# Editing an antibody against regulator of microtubule dynamics protein 1

The target is regulator of microtubule dynamics protein 1 from Strongyloidea, possibly a single domain of it. The site is a mostly helical surface, met here by an antibody Fv.

Target sequence: METTIKQFAVVEIGGGNDIGSSESISDPAILKRSPSPTERLGWLYRAALTCYNEGCSEDIESNRLHWLRKARDYALEAHELEPTDVEVLSLLCSSTGKLAEDSSSLDKVKYGFEFQKYLDRAIALRADSYEFLHMRGRFQYQVLFQSN

Starting antibody: VH: EVQLQESGPSLVKPSQTLSLTCSVTGDSVTSQLWSWIRKFPGNKLEYMGYIGQTGRLAYHPSLKSRISITRDTSKNQHYLQLSSVTTEDTATYYCANEDLDYWGEGTLVTVSA VL: DIVLTQSPATLSVTPGDSVSLSCRASQSVKLLLHWYQQKSHESPRLLIKYVSTLASGIPSRFSGSGSGTDFTLSINSVETEDFGMYFCQQDMGSIGTFGGGTKLEIK

Here is the predicted structure of the unmutated complex.
């Protein structure tokens, strides 16, 4: 019953996969609109997903981290609003995982702990999810085979 | 390491507002969700509510009309206010982190005329 | 609200006994069930998160099992330091609930 992405109309940020023009760092269109109270969970999810996709397509590290932090922040707010929404947890895991991979020093450790925490909860909700089990396996591999 | 310490009055009169402070050290008050839990005489635990990392509030339904949780990032503290208390609010009050694996020492609050 | 019912209310044992404590939920909490210990004059201590994962520093004599609505905390060979209260807790929603507790006491 609590599927977030299918229950809300998607507000596109324009030109999804089209990168024919150089994108400025201006905020996507969805971030300029305030949600109504009944839209809030769906809006947060879409905002987080939009920021995550912006970050994943960004070549400049500081811009990439900027977008990934926003993705994590929106996903975290959505998670706190609906703690059992698995799609939100998936995006929260993806955002914190990418931040842990791309950040340095204390931020890398912080986001690594966050990733594990959210992944543990996600697996507790969907113990047989191949996506979550794959995330855990990949993270354990990186920790095991990466030198400090 | 995260450390939590409750402080506030140990005696409150009926109809007054109970106000407690949780001081957080070893972590930022905005880095986790922070909870208030109380234990009644007779060893019953009640999860009262929390303030989330993003500032989102959640309260136990039975307390929603009387409870307020806030925080002050400059002091690294979060607060519990419970209005219109009765003797049934006599309990040991704890603050705790998101995973409930770090708890304060607890503070006994007695509501008595 | 999801109600957690713990049984027995009190369990009297001799050190060295192995015991099981029950927690039953009024509706499914999937694997979002956690166990806490509280000794006299101490704060609660997380023992087990997500049914079966031991918290940091918890001895391996503690274990948990179950899913959905029926959960068990087991202590293999109770030690004198284990006497006290045991609570289960669920967090399916924003506000979790605790069970009524089981008191583990010396026979």
């Amino acid at each position: 019953m609590e599927t977030t992405i299918k229950q809300f109309a998607v507000v596109e940020i324009g030109g999804g996969n089209d990168i024919g023009s150089s994108e400025s760092i201006s905020d996507p269109a969805i971030l300029k609109r305030s949600p109504s109270p009944t839209e809030r969970l769906g809006w947060l999810y879409r905002a987080a997903l939009t920021c995550y996709n912006e970050g994943c397509s960004e070549d400049i590290e500081s811009n990439r981290l900027h977008w990934l932090r926003k993705a994590r922040d929106y996903a975290l707010e959505a998670h706190e609003l609906e703690p059992t929404d698995v799609e939100v947890l998936s995006l929260l895991c993806s955002s914190t995982g990418k931040l842990a991979e791309d950040s340095s020093s204390l931020d890398k450790v912080k986001y690594g702990f966050e990733f594990q925490k959210y992944l543990d909860r996600a697996i507790a909700l969907r113990a047989d999810s191949y996506e979550f089990l794959h995330m855990r396996g990949r993270f354990q591999y990186q920790v095991l085979f990466q030198s400090n | 390491e995260v450390q939590l310490q409750e402080s506030g009055p140990s005696l409150v009169k009926p109809s007054q507002t109970l106000s407690l402070t949780c001081s957080v050290t070893g972590d930022s008050v905005t880095s986790q969700l922070w909870s208030w839990i109380r234990k009644f005489p007779g060893n019953k635990l009640e999860y009262m509510g929390y303030i989330g990392q993003t500032g989102r509030l959640a309260y136990h339904p039975s307390l929603k009309s009387r409870i307020s949780i806030t925080r002050d990032t400059s002091k690294n503290q979060h607060y519990l206010q419970l209005s219109s208390v009765t003797t049934e609010d006599t309990a040991t009050y704890y603050c705790a982190n998101e995973d409930l694996d770090y708890w304060g020492e607890g503070t006994l609050v007695t509501v008595s005329a | 609200d999801i109600v957690l019912t713990q049984s027995p209310a009190t369990l009297s044992v001799t050190p060295g006994d192995s015991v099981s404590l029950s927690c039953r939920a009024s509706q499914s909490v999937k694997l979002l069930l956690h166990w806490y210990q509280q000794k006299s004059h101490e704060s609660p201590r997380l023992l087990i998160k997500y049914v079966s994962t031991l918290a940091s520093g918890i001895p391996s004599r503690f274990s948990g099992s179950g899913s959905g609505t029926d959960f068990t905390l087991s202590i293999n060979s109770v030690e004198t330091e284990d006497f006290g209260m045991y609570f289960c807790q669920q967090d399916m929603g924003s506000i979790g609930t605790f069970g009524g507790g089981t008191k583990l006491e010396i026979k």

Every structure and every effect on binding described here comes from computed models of the complex, with nothing measured. HC and LC mark the antibody's heavy and light chains, each numbered sequentially. Each mutant is made from and compared with the incumbent, the best design so far, and only an edit that ranks higher is carried forward.

## LC leucine 31 to methionine

Problem: What does changing LC leucine 31 to methionine do in CDR-L1?

Solution: The ranking is about level, so leucine stays. Both residues rest against target Ala124, although methionine lacks leucine's backbone-to-backbone hydrogen bond with it. That bond appears dispensable.

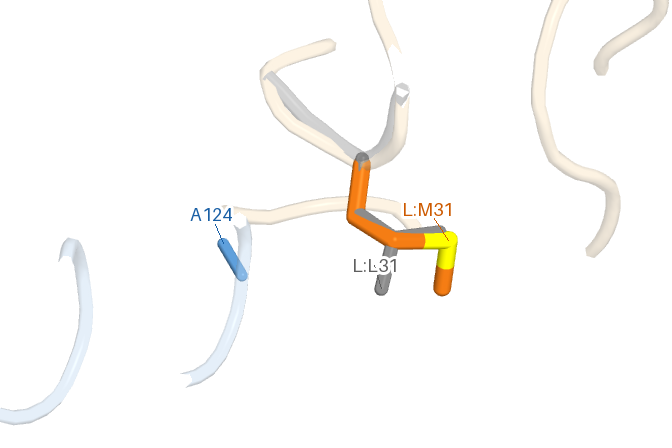
LC leucine 31 to methionine beside target Ala124, with the old side chain gray, the new one orange and the target blue. Each close-up shows one of several predicted models, with close polar atoms joined by dashes; some don't hold up in repeat predictions, and the text doesn't count them.

## HC glycine 52 to proline

Problem: How does HC glycine 52 to proline fare in CDR-H2?

Solution: It ranks far lower. Glycine only grazes target Glu80, and the mutant cannot be placed reliably on the target. Proline's ring may crowd this spot or distort the loop.

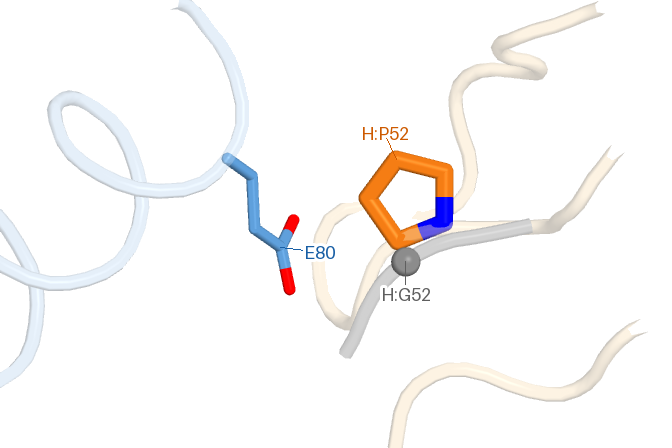
HC glycine 52 to proline, overlaid on the incumbent's pose near target Glu80.

## HC arginine 56 to asparagine

Problem: Further along CDR-H2, what follows from HC arginine 56 to asparagine?

Solution: The result is a large predicted loss. Arginine lies against target Glu80 and Leu81 and hydrogen-bonds to the Glu80 backbone. Asparagine yields no dependable complex, perhaps because it is too short and polar to cover that surface.

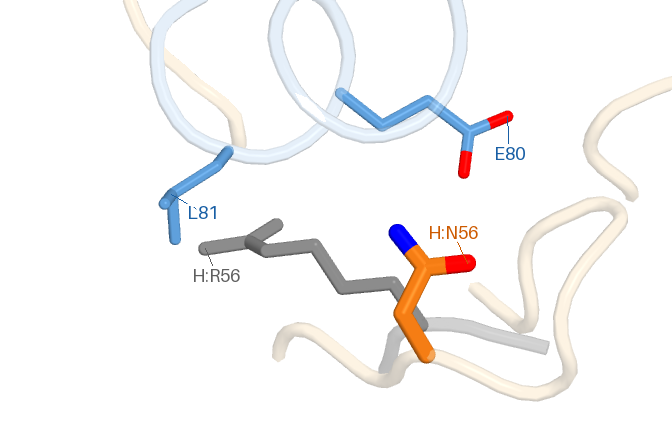
HC arginine 56 to asparagine, overlaid on the incumbent's pose by target Glu80 and Leu81.

## HC arginine 56 to proline

Problem: What about HC arginine 56 to proline?

Solution: This also ranks far worse, and its placement is uncertain. Proline probably cannot replace arginine's reach across target Glu80 and Leu81, and it restricts the backbone too.

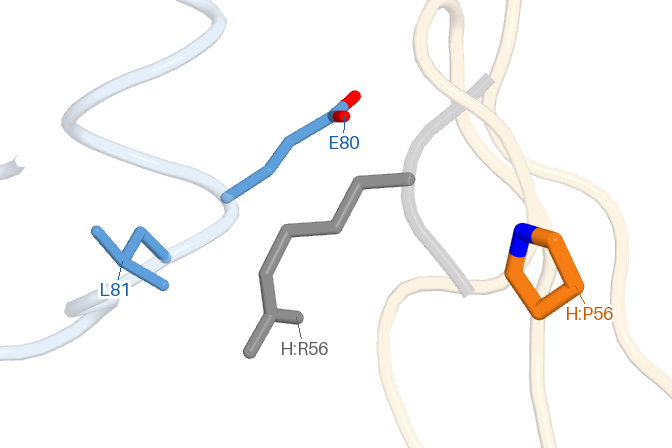
HC arginine 56 to proline, overlaid on the incumbent's pose by target Glu80 and Leu81.

## HC glutamate 98 to leucine

Problem: In CDR-H3, where does HC glutamate 98 to leucine rank?

Solution: It ranks lower. Glutamate forms a salt bridge with target Lys117, which uncharged leucine cannot do. Losing that pairing is a plausible cause, though the mutant's model is too uncertain to confirm it.

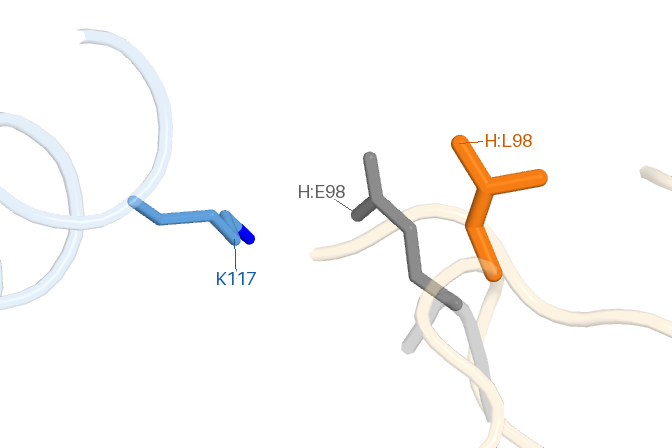
HC glutamate 98 to leucine, with target Lys117.

## LC leucine 32 to tryptophan

Problem: What is the effect of LC leucine 32 to tryptophan in CDR-L1?

Solution: A large predicted loss follows. Leucine nestles against target Ala124 and Leu125, whereas tryptophan gives no convincing arrangement. Its double ring may be too bulky for this nonpolar patch.

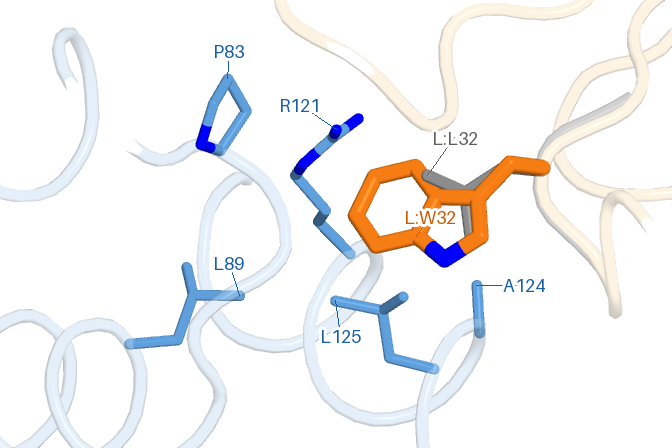
LC leucine 32 to tryptophan, overlaid on the incumbent's pose among target Pro83, Leu89, Arg121, Ala124 and Leu125.

## HC tyrosine 50 to arginine

Problem: How does HC tyrosine 50 to arginine, in CDR-H2, compare?

Solution: It ranks far higher and becomes the incumbent. Tyrosine hardly reaches target Glu80, but arginine hydrogen-bonds to its backbone. HC Thr54 also gains packing and a backbone hydrogen bond with target Glu80, while HC Arg56 gains contact with target Glu77. A long, flexible hydrogen-bond donor seems to help seat the whole loop.

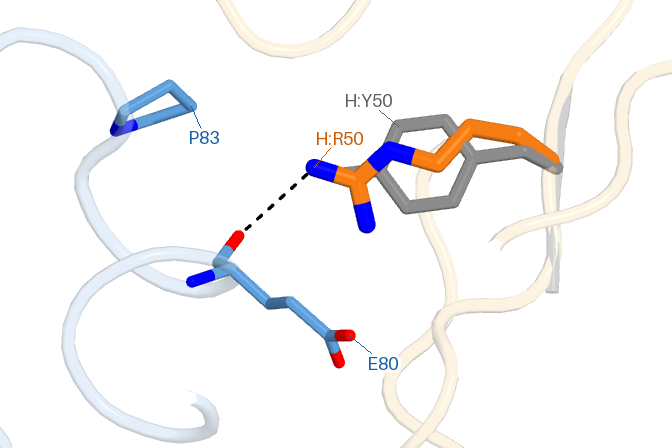
HC tyrosine 50 to arginine, with target Glu80 and Pro83.

## HC threonine 54 to tyrosine

Problem: What does HC threonine 54 to tyrosine do in the same loop?

Solution: The mutant ranks far worse. Threonine touches target Leu76, Glu77 and Glu80, hydrogen-bonding to the last through both side chain and backbone. Tyrosine keeps the first two contacts but trades Glu80 for packing and hydrogen bonds with target Asp73. Even a new salt bridge between HC Asp99 and target Lys117 does not compensate, suggesting that the hold on Glu80 matters more.

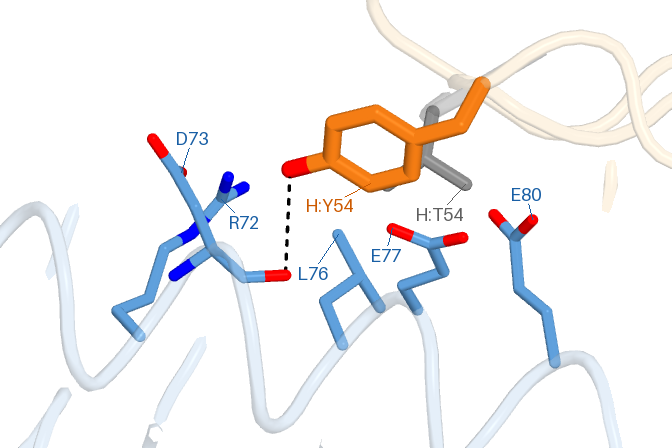
HC threonine 54 to tyrosine, with target Arg72, Asp73, Leu76, Glu77 and Glu80.

## HC arginine 56 to isoleucine

Problem: Where does HC arginine 56 to isoleucine land?

Solution: It brings a predicted gain and is kept. In the design it replaces, arginine touches target Glu77 and Leu81 and forms a salt bridge with Glu77, but sits near the positive target Arg40. Isoleucine lies against target Glu77, Glu80 and Leu81. Nonpolar packing and relief from repulsion probably outweigh the lost bridge.

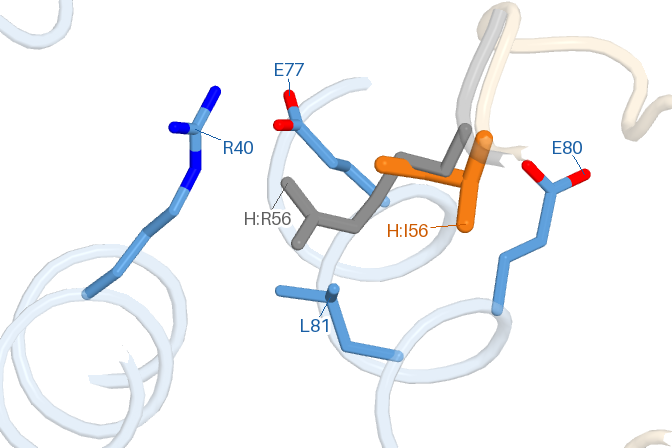
HC arginine 56 to isoleucine, with target Arg40, Glu77, Glu80 and Leu81.

## HC glycine 52 to tyrosine

Problem: What comes of HC glycine 52 to tyrosine?

Solution: It ranks far lower. Glycine's faint contact with target Glu80 gives way to a complex that cannot be modelled with confidence. As with proline, lack of room is a possible reason.

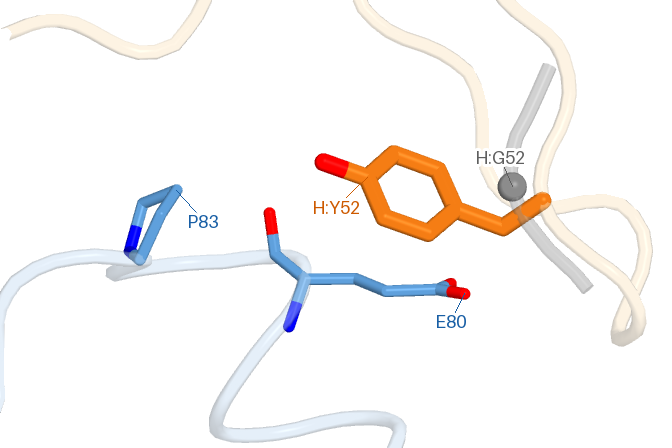
HC glycine 52 to tyrosine, overlaid on the incumbent's pose near target Glu80 and Pro83.

## HC glutamine 53 to asparagine

Problem: How does HC glutamine 53 to asparagine fare in CDR-H2?

Solution: This edit is a predicted loss. Both residues touch target Leu76 and hydrogen-bond through their backbone to target Glu80, but only glutamine bonds to target Arg72. Asparagine, one carbon shorter, presumably cannot reach. HC Glu98 also loses its packing against target Lys117.

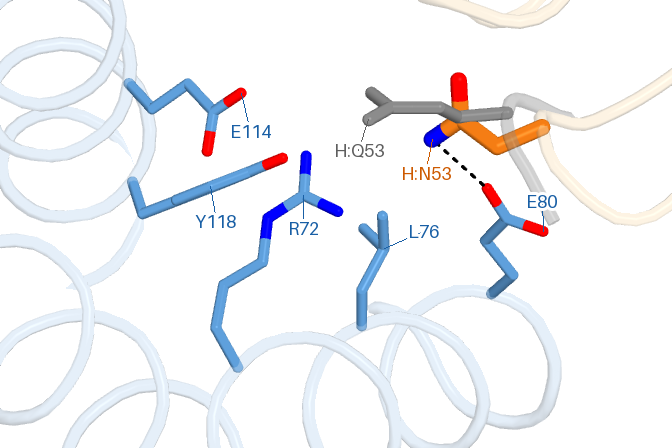
HC glutamine 53 to asparagine, with target residues including Arg72, Leu76 and Glu80.

## HC glycine 52 to lysine

Problem: What happens with HC glycine 52 to lysine?

Solution: The mutant ranks worse. Lysine packs against target Glu80, which glycine only brushes, and hydrogen-bonds to its backbone. However, HC Arg50 loses its own bond to that backbone, HC Gln53 its bond to target Arg72, and HC Ile56 its contact with target Glu77. The added side chain appears to displace its neighbours.

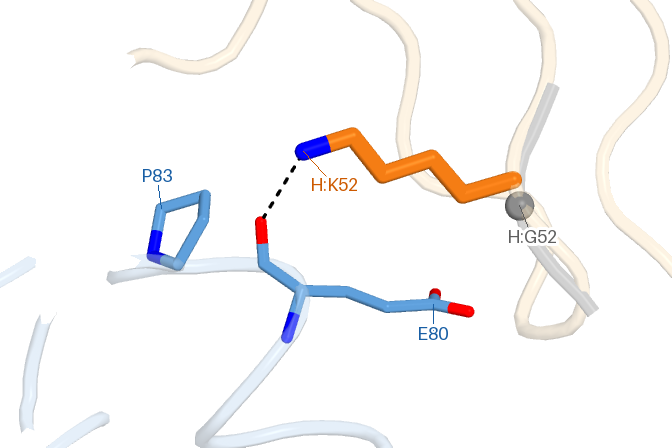
HC glycine 52 to lysine, with target Glu80 and Pro83.

## HC isoleucine 56 to tyrosine

Problem: How does HC isoleucine 56 to tyrosine compare?

Solution: The two roughly tie, and isoleucine remains. Tyrosine gives up target Glu77 but still covers target Glu80 and Leu81, suggesting that either an aliphatic or an aromatic surface can serve here.

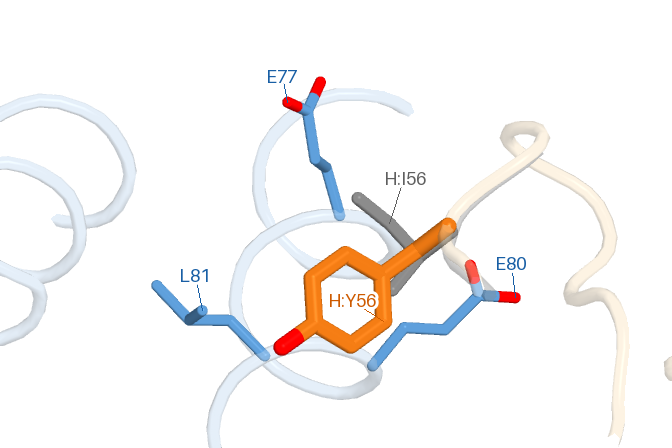
HC isoleucine 56 to tyrosine, with target Glu77, Glu80 and Leu81.

## LC aspartate 91 to serine

Problem: In CDR-L3, what follows from LC aspartate 91 to serine?

Solution: It ranks better and takes over as incumbent. Aspartate holds target Arg121 by a salt bridge and a backbone hydrogen bond, while serine makes no consistent target contact. Instead, HC Glu98 and HC Asp99 gain salt bridges to Arg121, and HC Glu98 also packs against it. Removing a competing negative charge may free the arginine for these partners.

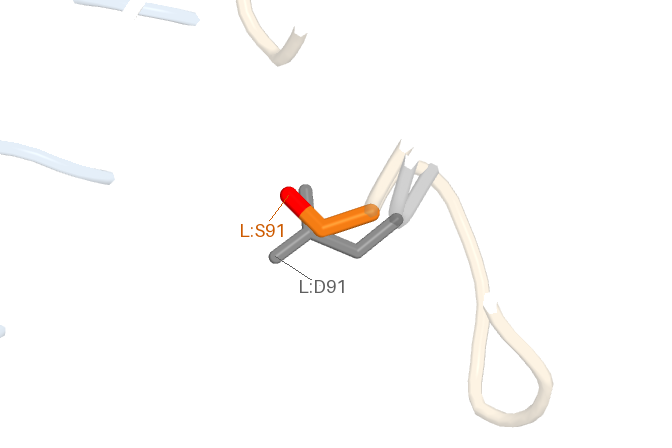
LC aspartate 91 to serine, with the earlier binder overlaid on the new pose and no target residue near enough to draw.

## What the target wants from a binder

The best design ranks far above the start and has a confidently predicted interface. It carries HC tyrosine 50 to arginine, HC arginine 56 to isoleucine and LC aspartate 91 to serine.

Final antibody: VH: EVQLQESGPSLVKPSQTLSLTCSVTGDSVTSQLWSWIRKFPGNKLEYMGRIGQTGILAYHPSLKSRISITRDTSKNQHYLQLSSVTTEDTATYYCANEDLDYWGEGTLVTVSA VL: DIVLTQSPATLSVTPGDSVSLSCRASQSVKLLLHWYQQKSHESPRLLIKYVSTLASGIPSRFSGSGSGTDFTLSINSVETEDFGMYFCQQSMGSIGTFGGGTKLEIK

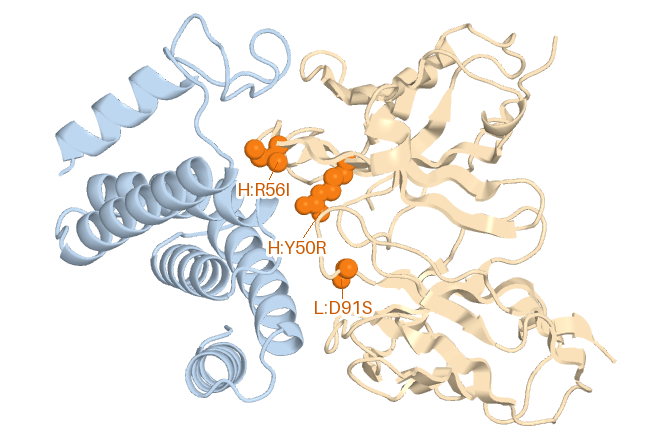
The whole final complex, with the target pale blue, the binder pale orange and the edited side chains as orange spheres.

The predictions favor a CDR-H2 fitted around target Glu80: a long donor at HC Arg50, no side chain at HC Gly52 and a small hydroxyl-bearing residue at HC Thr54. HC Gln53 supplies an amide that reaches target Arg72, and HC position 56 suits isoleucine or tyrosine against target Leu81.

Elsewhere they favor acidic HC Glu98 and HC Asp99 facing the positive patch of target Lys117 and Arg121, with neutral serine at LC position 91. Medium-sized nonpolar residues at LC positions 31 and 32 cover target Ala124 and Leu125, alongside LC Lys30, LC Tyr50 and LC Met92, which were not varied.

They disfavor proline, tyrosine or lysine at HC 52, a shorter amide at HC 53, asparagine or proline at HC 56, leucine at HC 98, and large rings at HC 54 or LC 32.